# Fitting a helical minibinder to a polar strand-and-loop surface

How do you grip a surface that water already solvates well? This site on UPF0235 protein BHW65_07505, from Verrucomicrobiota, mixes arginines, acidic side chains, hydroxyls and loop backbone with little hydrophobic area. A binder must replace the hydrogen bonds it displaces while negotiating charges of both signs.

Target sequence: MSETFRIRAVPNAPKSAPAGAYADGVKIKINAPASDGRANAELVKFLSKFFGVGRGGVKIISGETSRDKLVRIEGAQNCLERLRAGE

Starting 92-residue binder: SDRARAEQLARDLPKMQAEFRGVVALYQNTGPALAGAIKRHAEDNAAELKEKIDFLERQKAKGRLTGEQKSKLAQIKTVRRQFLGLVAHISQ

Predicted structure:
């Protein structure tokens, strides 16, 4: 089972966490700098832990160089709603 | 710095082109199931590209772009038009 949804990434945060709805997606604060792929790696790590899936179950399918990303989660349900309900 | 940012944006052109091709492939593989999300994602990419284009246009107006960077700016504009073309296609 997979789910694809939009993420607005906010790097350089003191803690990685969901930060509420953003349009039809979710804003996620990321405890990493934007440069050198560090924020993308931290985003994948955060989502893997949040949903209890392996890192191969989290894909940034578009927007690697953009604040706006399209992400697919394999092996979890209601992902967008759970992120929006998170803190 | 402005110079470093202009250089980085020129280096990012292949990634911008690849992102467009990836979004087209996603649309072709998922059809209507993700069309709304893909459309909105393409709109946001086009808007972000507009911010980058506006920055480079300001540098060009100040005489601060090389000929190579001016060529890259034209290609970045083409990528933005491609994203907007996809938005229009999905919207019809």
């Amino acid at each position: 089972m997979s789910e694809t949804f939009r993420i607005r990434a906010v790097p350089n945060a003191p803690k990685s966490a969901p930060a509420g709805a953003y349009a039809d997606g979710v804003k996620i604060k990321i405890n990493a700098p934007a440069s050198d792929g560090r924020a993308n790696a931290e985003l994948v790590k955060f989502l893997s832990k949040f949903f209890g899936v392996g890192r191969g179950g989290v894909k940034i399918i578009s927007g690697e160089t953009s604040r706006d990303k399209l992400v697919r989660i394999e092996g979890a349900q209601n992902c967008l709603e759970r992120l929006r309900a998170g803190e | 710095s402005d110079r470093a940012r202009a250089e980085q944006l020129a280096r990012d052109l292949p990634k911008m082109q690849a992102e467009f091709r990836g979004v087209v492939a996603l649309y072709q593989n998922t059809g209507p199931a993700l069309a709304g999300a893909i459309k909105r994602h393409a709109e946001d990419n086009a808007a972000e590209l507009k911010e980058k284009i506006d920055f480079l246009e300001r540098q060009k107006a100040k005489g601060r772009l090389t000929g190579e960077q001016k060529s890259k700016l034209a290609q970045i504009k083409t990528v933005r038009r491609q994203f907007l073309g996809l938005v229009a296609h999905i919207s019809q």

All structures and binding effects here are computed rather than measured. Each candidate is made from, and compared with, the best design so far, called the template. Residues belong to the binder unless labelled as the target's.

## 1. L34K and E48Q

The sequence containing L34K and E48Q is predicted to bind more loosely. In the template's helix 2, L34 rests against target T4, while E48 hydrogen-bonds to target S66 and the R67 backbone. The candidate cannot be placed reliably, so its contacts are unknown.

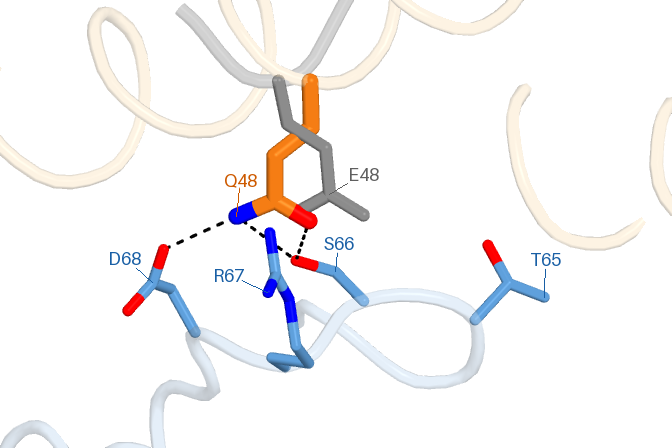
E48Q beside target S66 and R67, with the old side chain gray, the new one orange and target residues blue. In every panel, a dashed line is a polar contact in that particular model; some don't hold up in repeat predictions, and the text doesn't count them.

## 2. E19S and E48P

Calculations indicate that E19S with E48P disfavors complex formation. E19, on helix 1, hydrogen-bonds to the target backbone at E64 and T65. Serine may fall short of that loop and proline may distort helix 2, but there is no dependable pose to check.

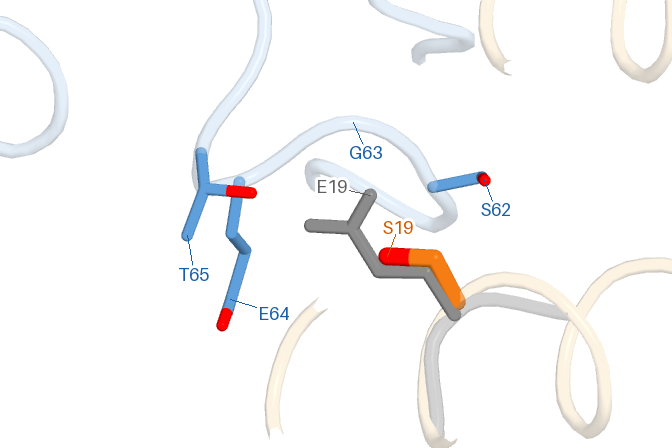
E19S overlaid on the template's pose, near target G63, E64 and T65.

## 3. V23Q and R40Y

The V23Q/R40Y form is predicted to perform worse than the template. V23 only grazes target S62, whereas R40 makes a salt bridge with target D24. Tyrosine lacks the charge for that bridge, a plausible cost, though the new arrangement is uncertain.

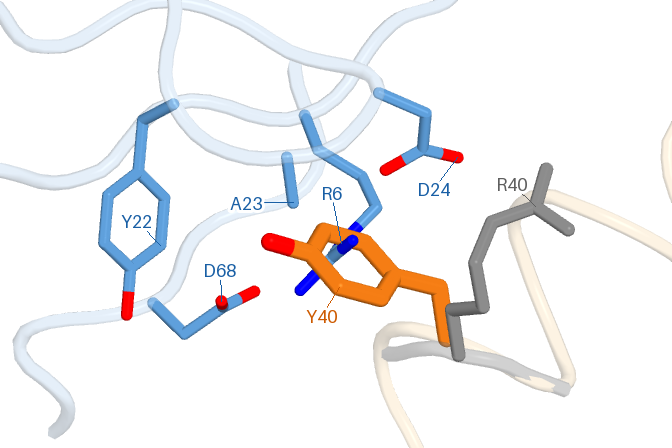
R40Y overlaid on the template's pose, near target R6 and D24.

## 4. R40P and N45F

With R40P and N45F, modelled binding loosens. Proline removes the charge that pairs with target D24 and may kink helix 2, while phenylalanine adds bulk where N45 skims target S66 and D68. No trustworthy complex emerges, and either could be responsible.

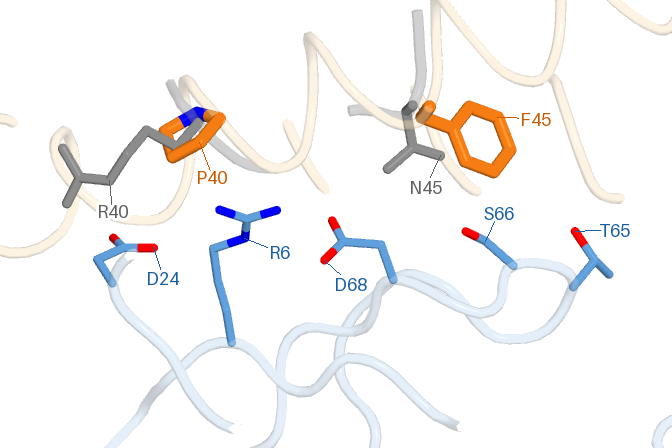
R40P and N45F with target R6, D24, S66 and D68.

## 5. N45Y

N45Y alone is computed to disfavor complex formation. Its placement is unresolved, and asparagine's faint contacts explain little. Together with candidate 4, it suggests that an aromatic ring fits poorly beside target S66 and D68.

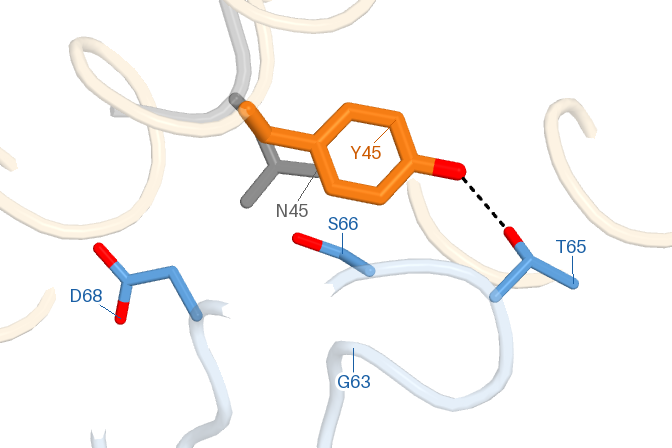
N45Y near target T65, S66 and D68.

## 6. H41E

The H41E form fares worse than the template in the prediction. H41 hydrogen-bonds to target S62 and D68 and nestles against target K69 and L70. Glutamate yields no reliable geometry, but would presumably sacrifice ring packing and repel target D68.

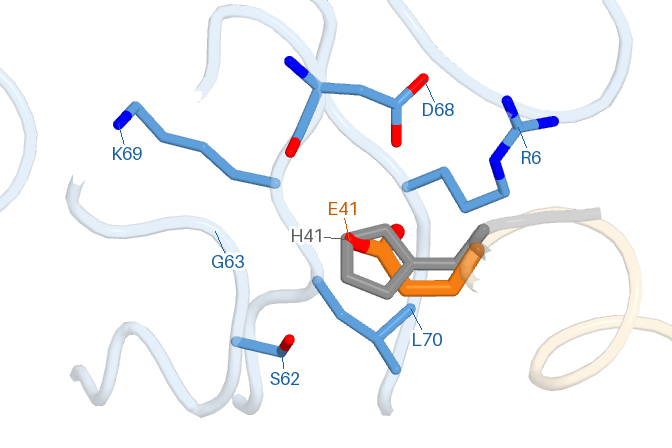
H41E overlaid on the template's pose, among target S62, D68, K69 and L70.

## 7. A37K and H41F

The sequence carrying A37K and H41F is expected to bind more loosely. Lysine puts positive charge where A37 brushes target R6 and D24, and phenylalanine cannot make histidine's hydrogen bonds. With the pose in doubt, both remain possible explanations.

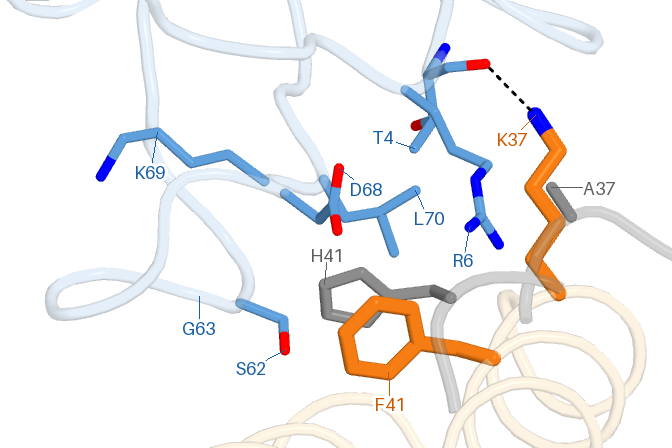
H41F and A37K with target R6, S62, D68 and L70.

## 8. E48D and E51A

Calculations suggest that E48D with E51A disfavors the complex. Alanine cannot keep E51's salt bridge to target R67, and aspartate may be too short for E48's hydrogen bonds to the same loop. The candidate's own contacts are undetermined.

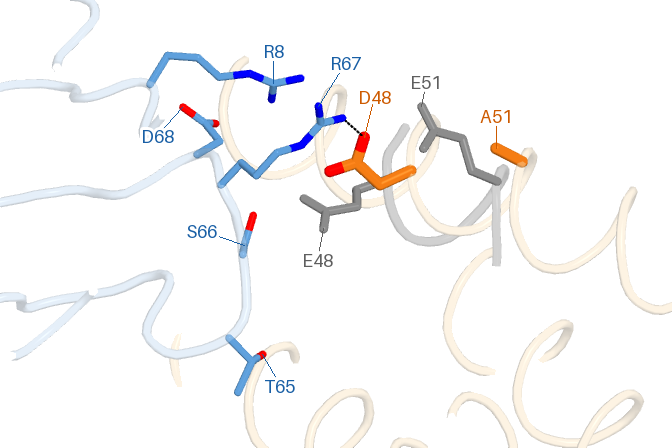
E48D and E51A near target S66 and R67.

## 9. A37W and E51Y

The modelled A37W/E51Y form performs worse than the template, with no settled binding position. Tryptophan may crowd the space near target R6, while tyrosine gives up the charge pairing with target R67.

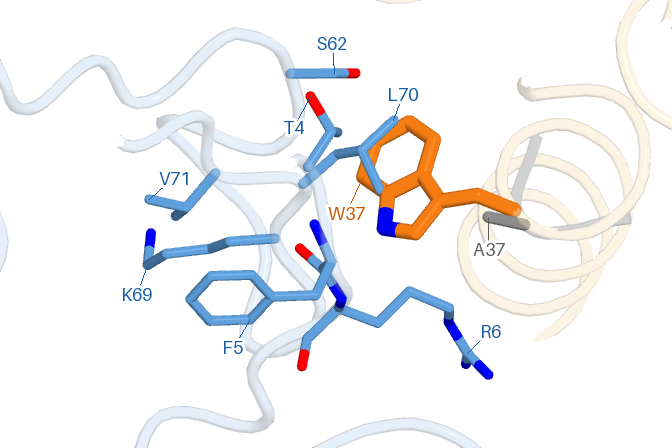
A37W overlaid on the template's pose, near target T4, R6 and L70.

## 10. K15S

K15S loosens predicted binding. K15 lies against target T65, and serine probably lacks the reach to replace it, although the resulting complex is too uncertain to show this.

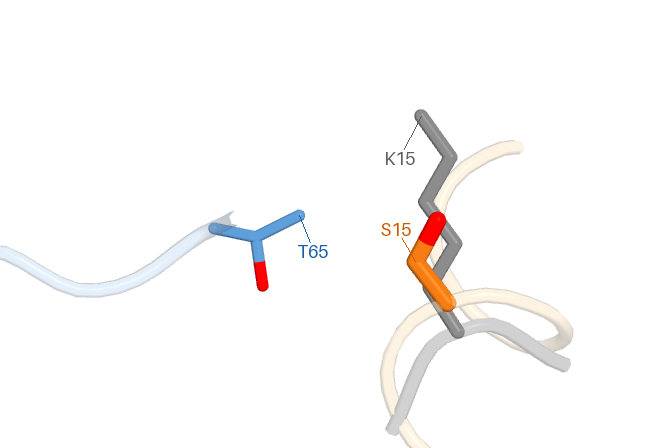
K15S beside target T65.

## 11. E19Q and V23Q

E19Q with V23Q is calculated to disfavor association. An amide at 19 may accept hydrogen bonds from target E64 and T65 less strongly than a carboxylate. However, no credible pose supports this, and V23Q, shared with candidate 3, could also be responsible.

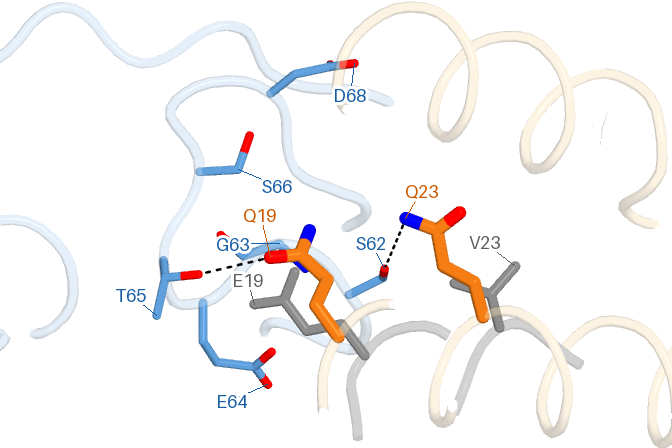
E19Q and V23Q near target S62, E64 and T65.

## 12. A18R and A37T

The A18R/A37T form is predicted to perform far better than the template. T37 now packs against target R6, which alanine hardly reached, suggesting that modest bulk fills a gap. R18 has no consistent target partner, though it might offset the new proximity of E19 to target E64. Neither can take sole credit, and both enter the template.

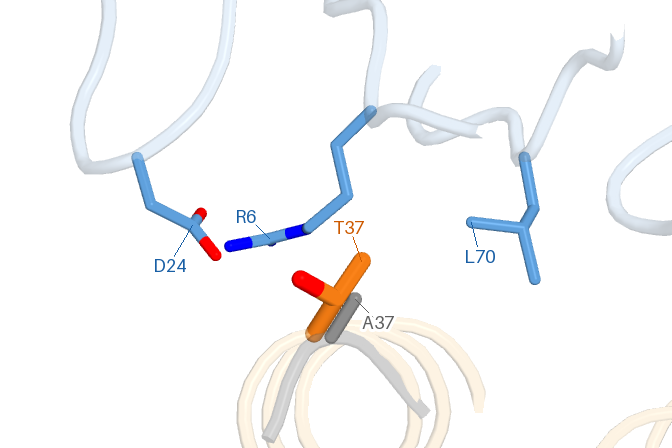
A37T with target R6, D24 and L70.

## 13. E19D

The sequence containing E19D binds far more tightly in the calculations and becomes the template. Glutamate hydrogen-bonds to the target backbone at E64 and T65. Aspartate instead engages it at G63 and E64, while its own backbone bonds to target S62.

Elsewhere, R18 gains a salt bridge to target E64, K15 packs against that same residue, and L26 reaches target T4. The shorter acid seems to let helix 1 seat more snugly, despite the like charge of target E64 nearby.

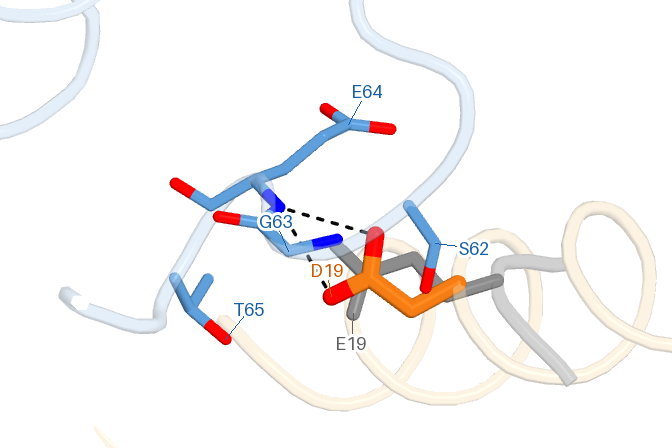
E19D against target S62, G63, E64 and T65.

## 14. Q8H and D12T

Calculations find Q8H with D12T roughly neutral toward complex formation, so the template stays. Position 8 loses a marginal contact with target D36, and position 12 eases away from target T65. M16 and D19 pick up contacts with that threonine, perhaps compensating.

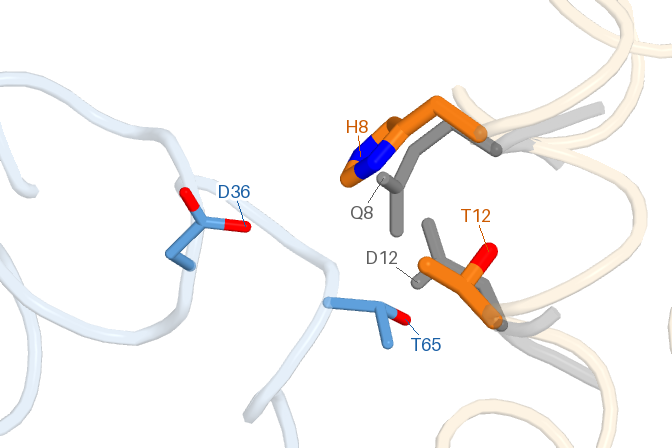
D12T and Q8H with target D36 and T65.

## 15. T37H and K52Y

The T37H/K52Y form is predicted to perform far worse than the template. Histidine preserves the packing against target R6 and the hydrogen bond to target D24 that T37 now makes. But Y52 loses lysine's hydrogen bond to the target T65 backbone, and L26 leaves target T4. The lost bond, or a shift caused by the larger ring at 37, could explain the drop.

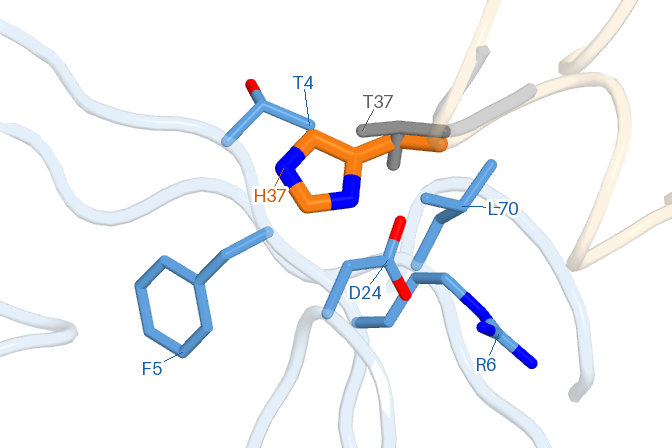
T37H near target T4, R6 and D24.

## 16. V23A and D44A

With V23A and D44A, predicted binding tightens, and both are carried forward. Position 23 remains in only glancing contact. A44 still sits against target D68, giving up aspartate's salt bridge to target R6 but also its like-charge encounter with target D68. Relieving that repulsion may outweigh the lost bridge, although D44A is not tested alone.

Meanwhile, M16 and D19 gain contacts with target T65, and K15 stops packing against target E64.

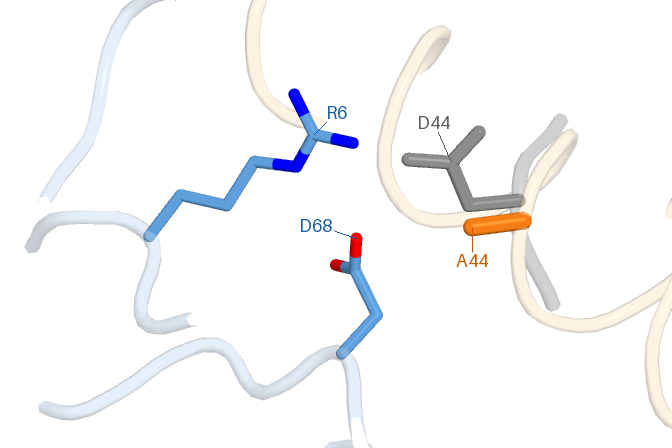
D44A with target R6 and D68.

## 17. K15M

K15M is computed to be about neutral for association and is not kept. Methionine loses the template's salt bridge to target D36 but still lies against target T65. Given serine's poorer result on an earlier template, length may matter more here than charge.

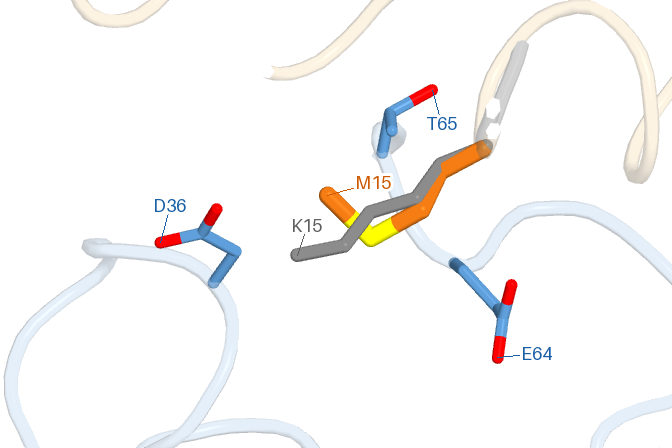
K15M near target D36, E64 and T65.

## 18. D12H

The D12H form is predicted to perform on a par with the template, which is retained. Both side chains rest against target T65, and removing the negative charge near target D36 brings no evident benefit.

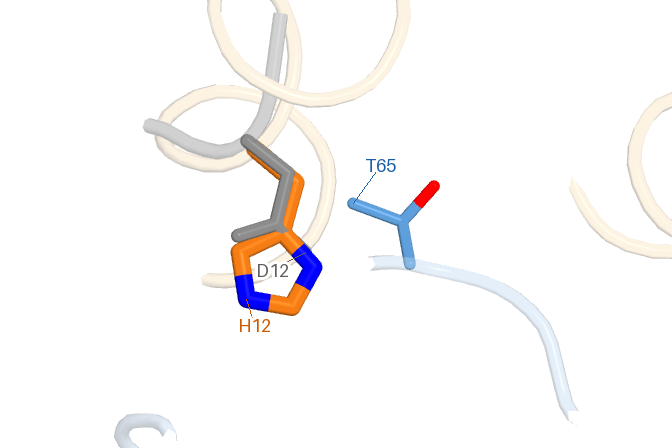
D12H beside target T65.

## 19. Q8K and H41F

The sequence containing Q8K and H41F is expected to bind more loosely. K8 trades a faint contact with target D36 for packing against target S35. F41 packs more broadly than histidine, reaching target R6 and G63, but forfeits the hydrogen bonds to target S62 and D68. Covering those polar groups without a partner is a likely cost, though Q8K cannot be excluded.

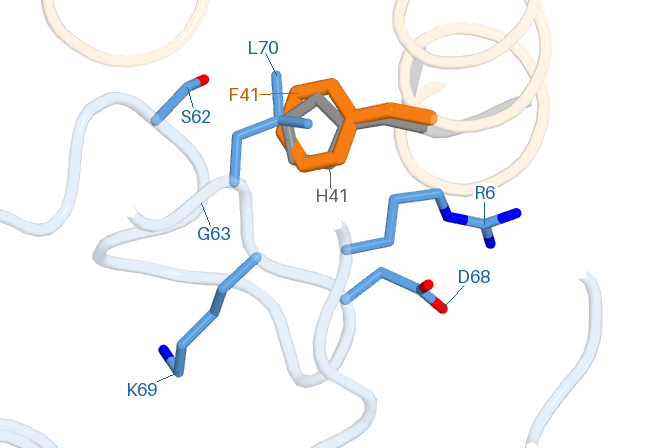
H41F among target R6, S62, D68 and L70.

## What this target wants

The best design is candidate 16, which carries A18R, E19D, V23A, A37T and D44A and is predicted to bind far better than the start.

Final sequence: SDRARAEQLARDLPKMQRDFRGAVALYQNTGPALAGTIKRHAEANAAELKEKIDFLERQKAKGRLTGEQKSKLAQIKTVRRQFLGLVAHISQ

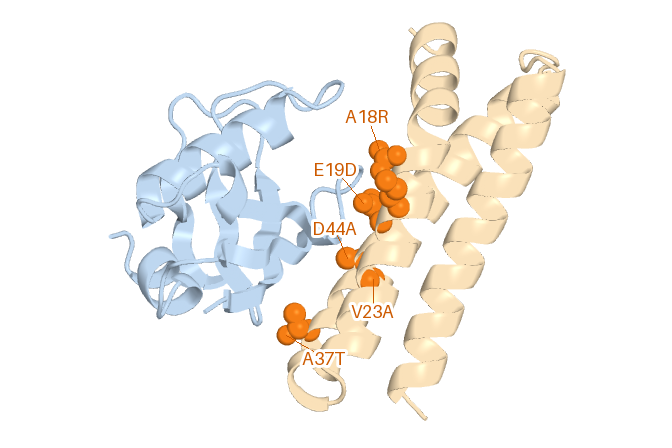
The final complex, with the target pale blue, the binder pale orange and side chains that differ from the start as orange spheres.

On helix 1, the predictions favor a short acid at 19 that hydrogen-bonds to the target backbone from G63 to T65, the clearest benefit from a single mutation. R18 pairs with target E64, and a long side chain at 15 covers target T65. Positions 8 and 12 appear more forgiving.

On helix 2, they favor histidine at 41, which combines packing with hydrogen bonding. Paired mutations point more tentatively to threonine at 37 and a small, uncharged residue at 44. They also support keeping R40 for target D24, and E48, E51 and K52 near the target's T65–R67 loop. L26 and L34 supply hydrophobic contact around target T4 and I61.

The predictions argue against acids facing target D68, aromatic bulk at 37 or 45, prolines within helix 2, and trading hydrogen bonds for extra nonpolar packing.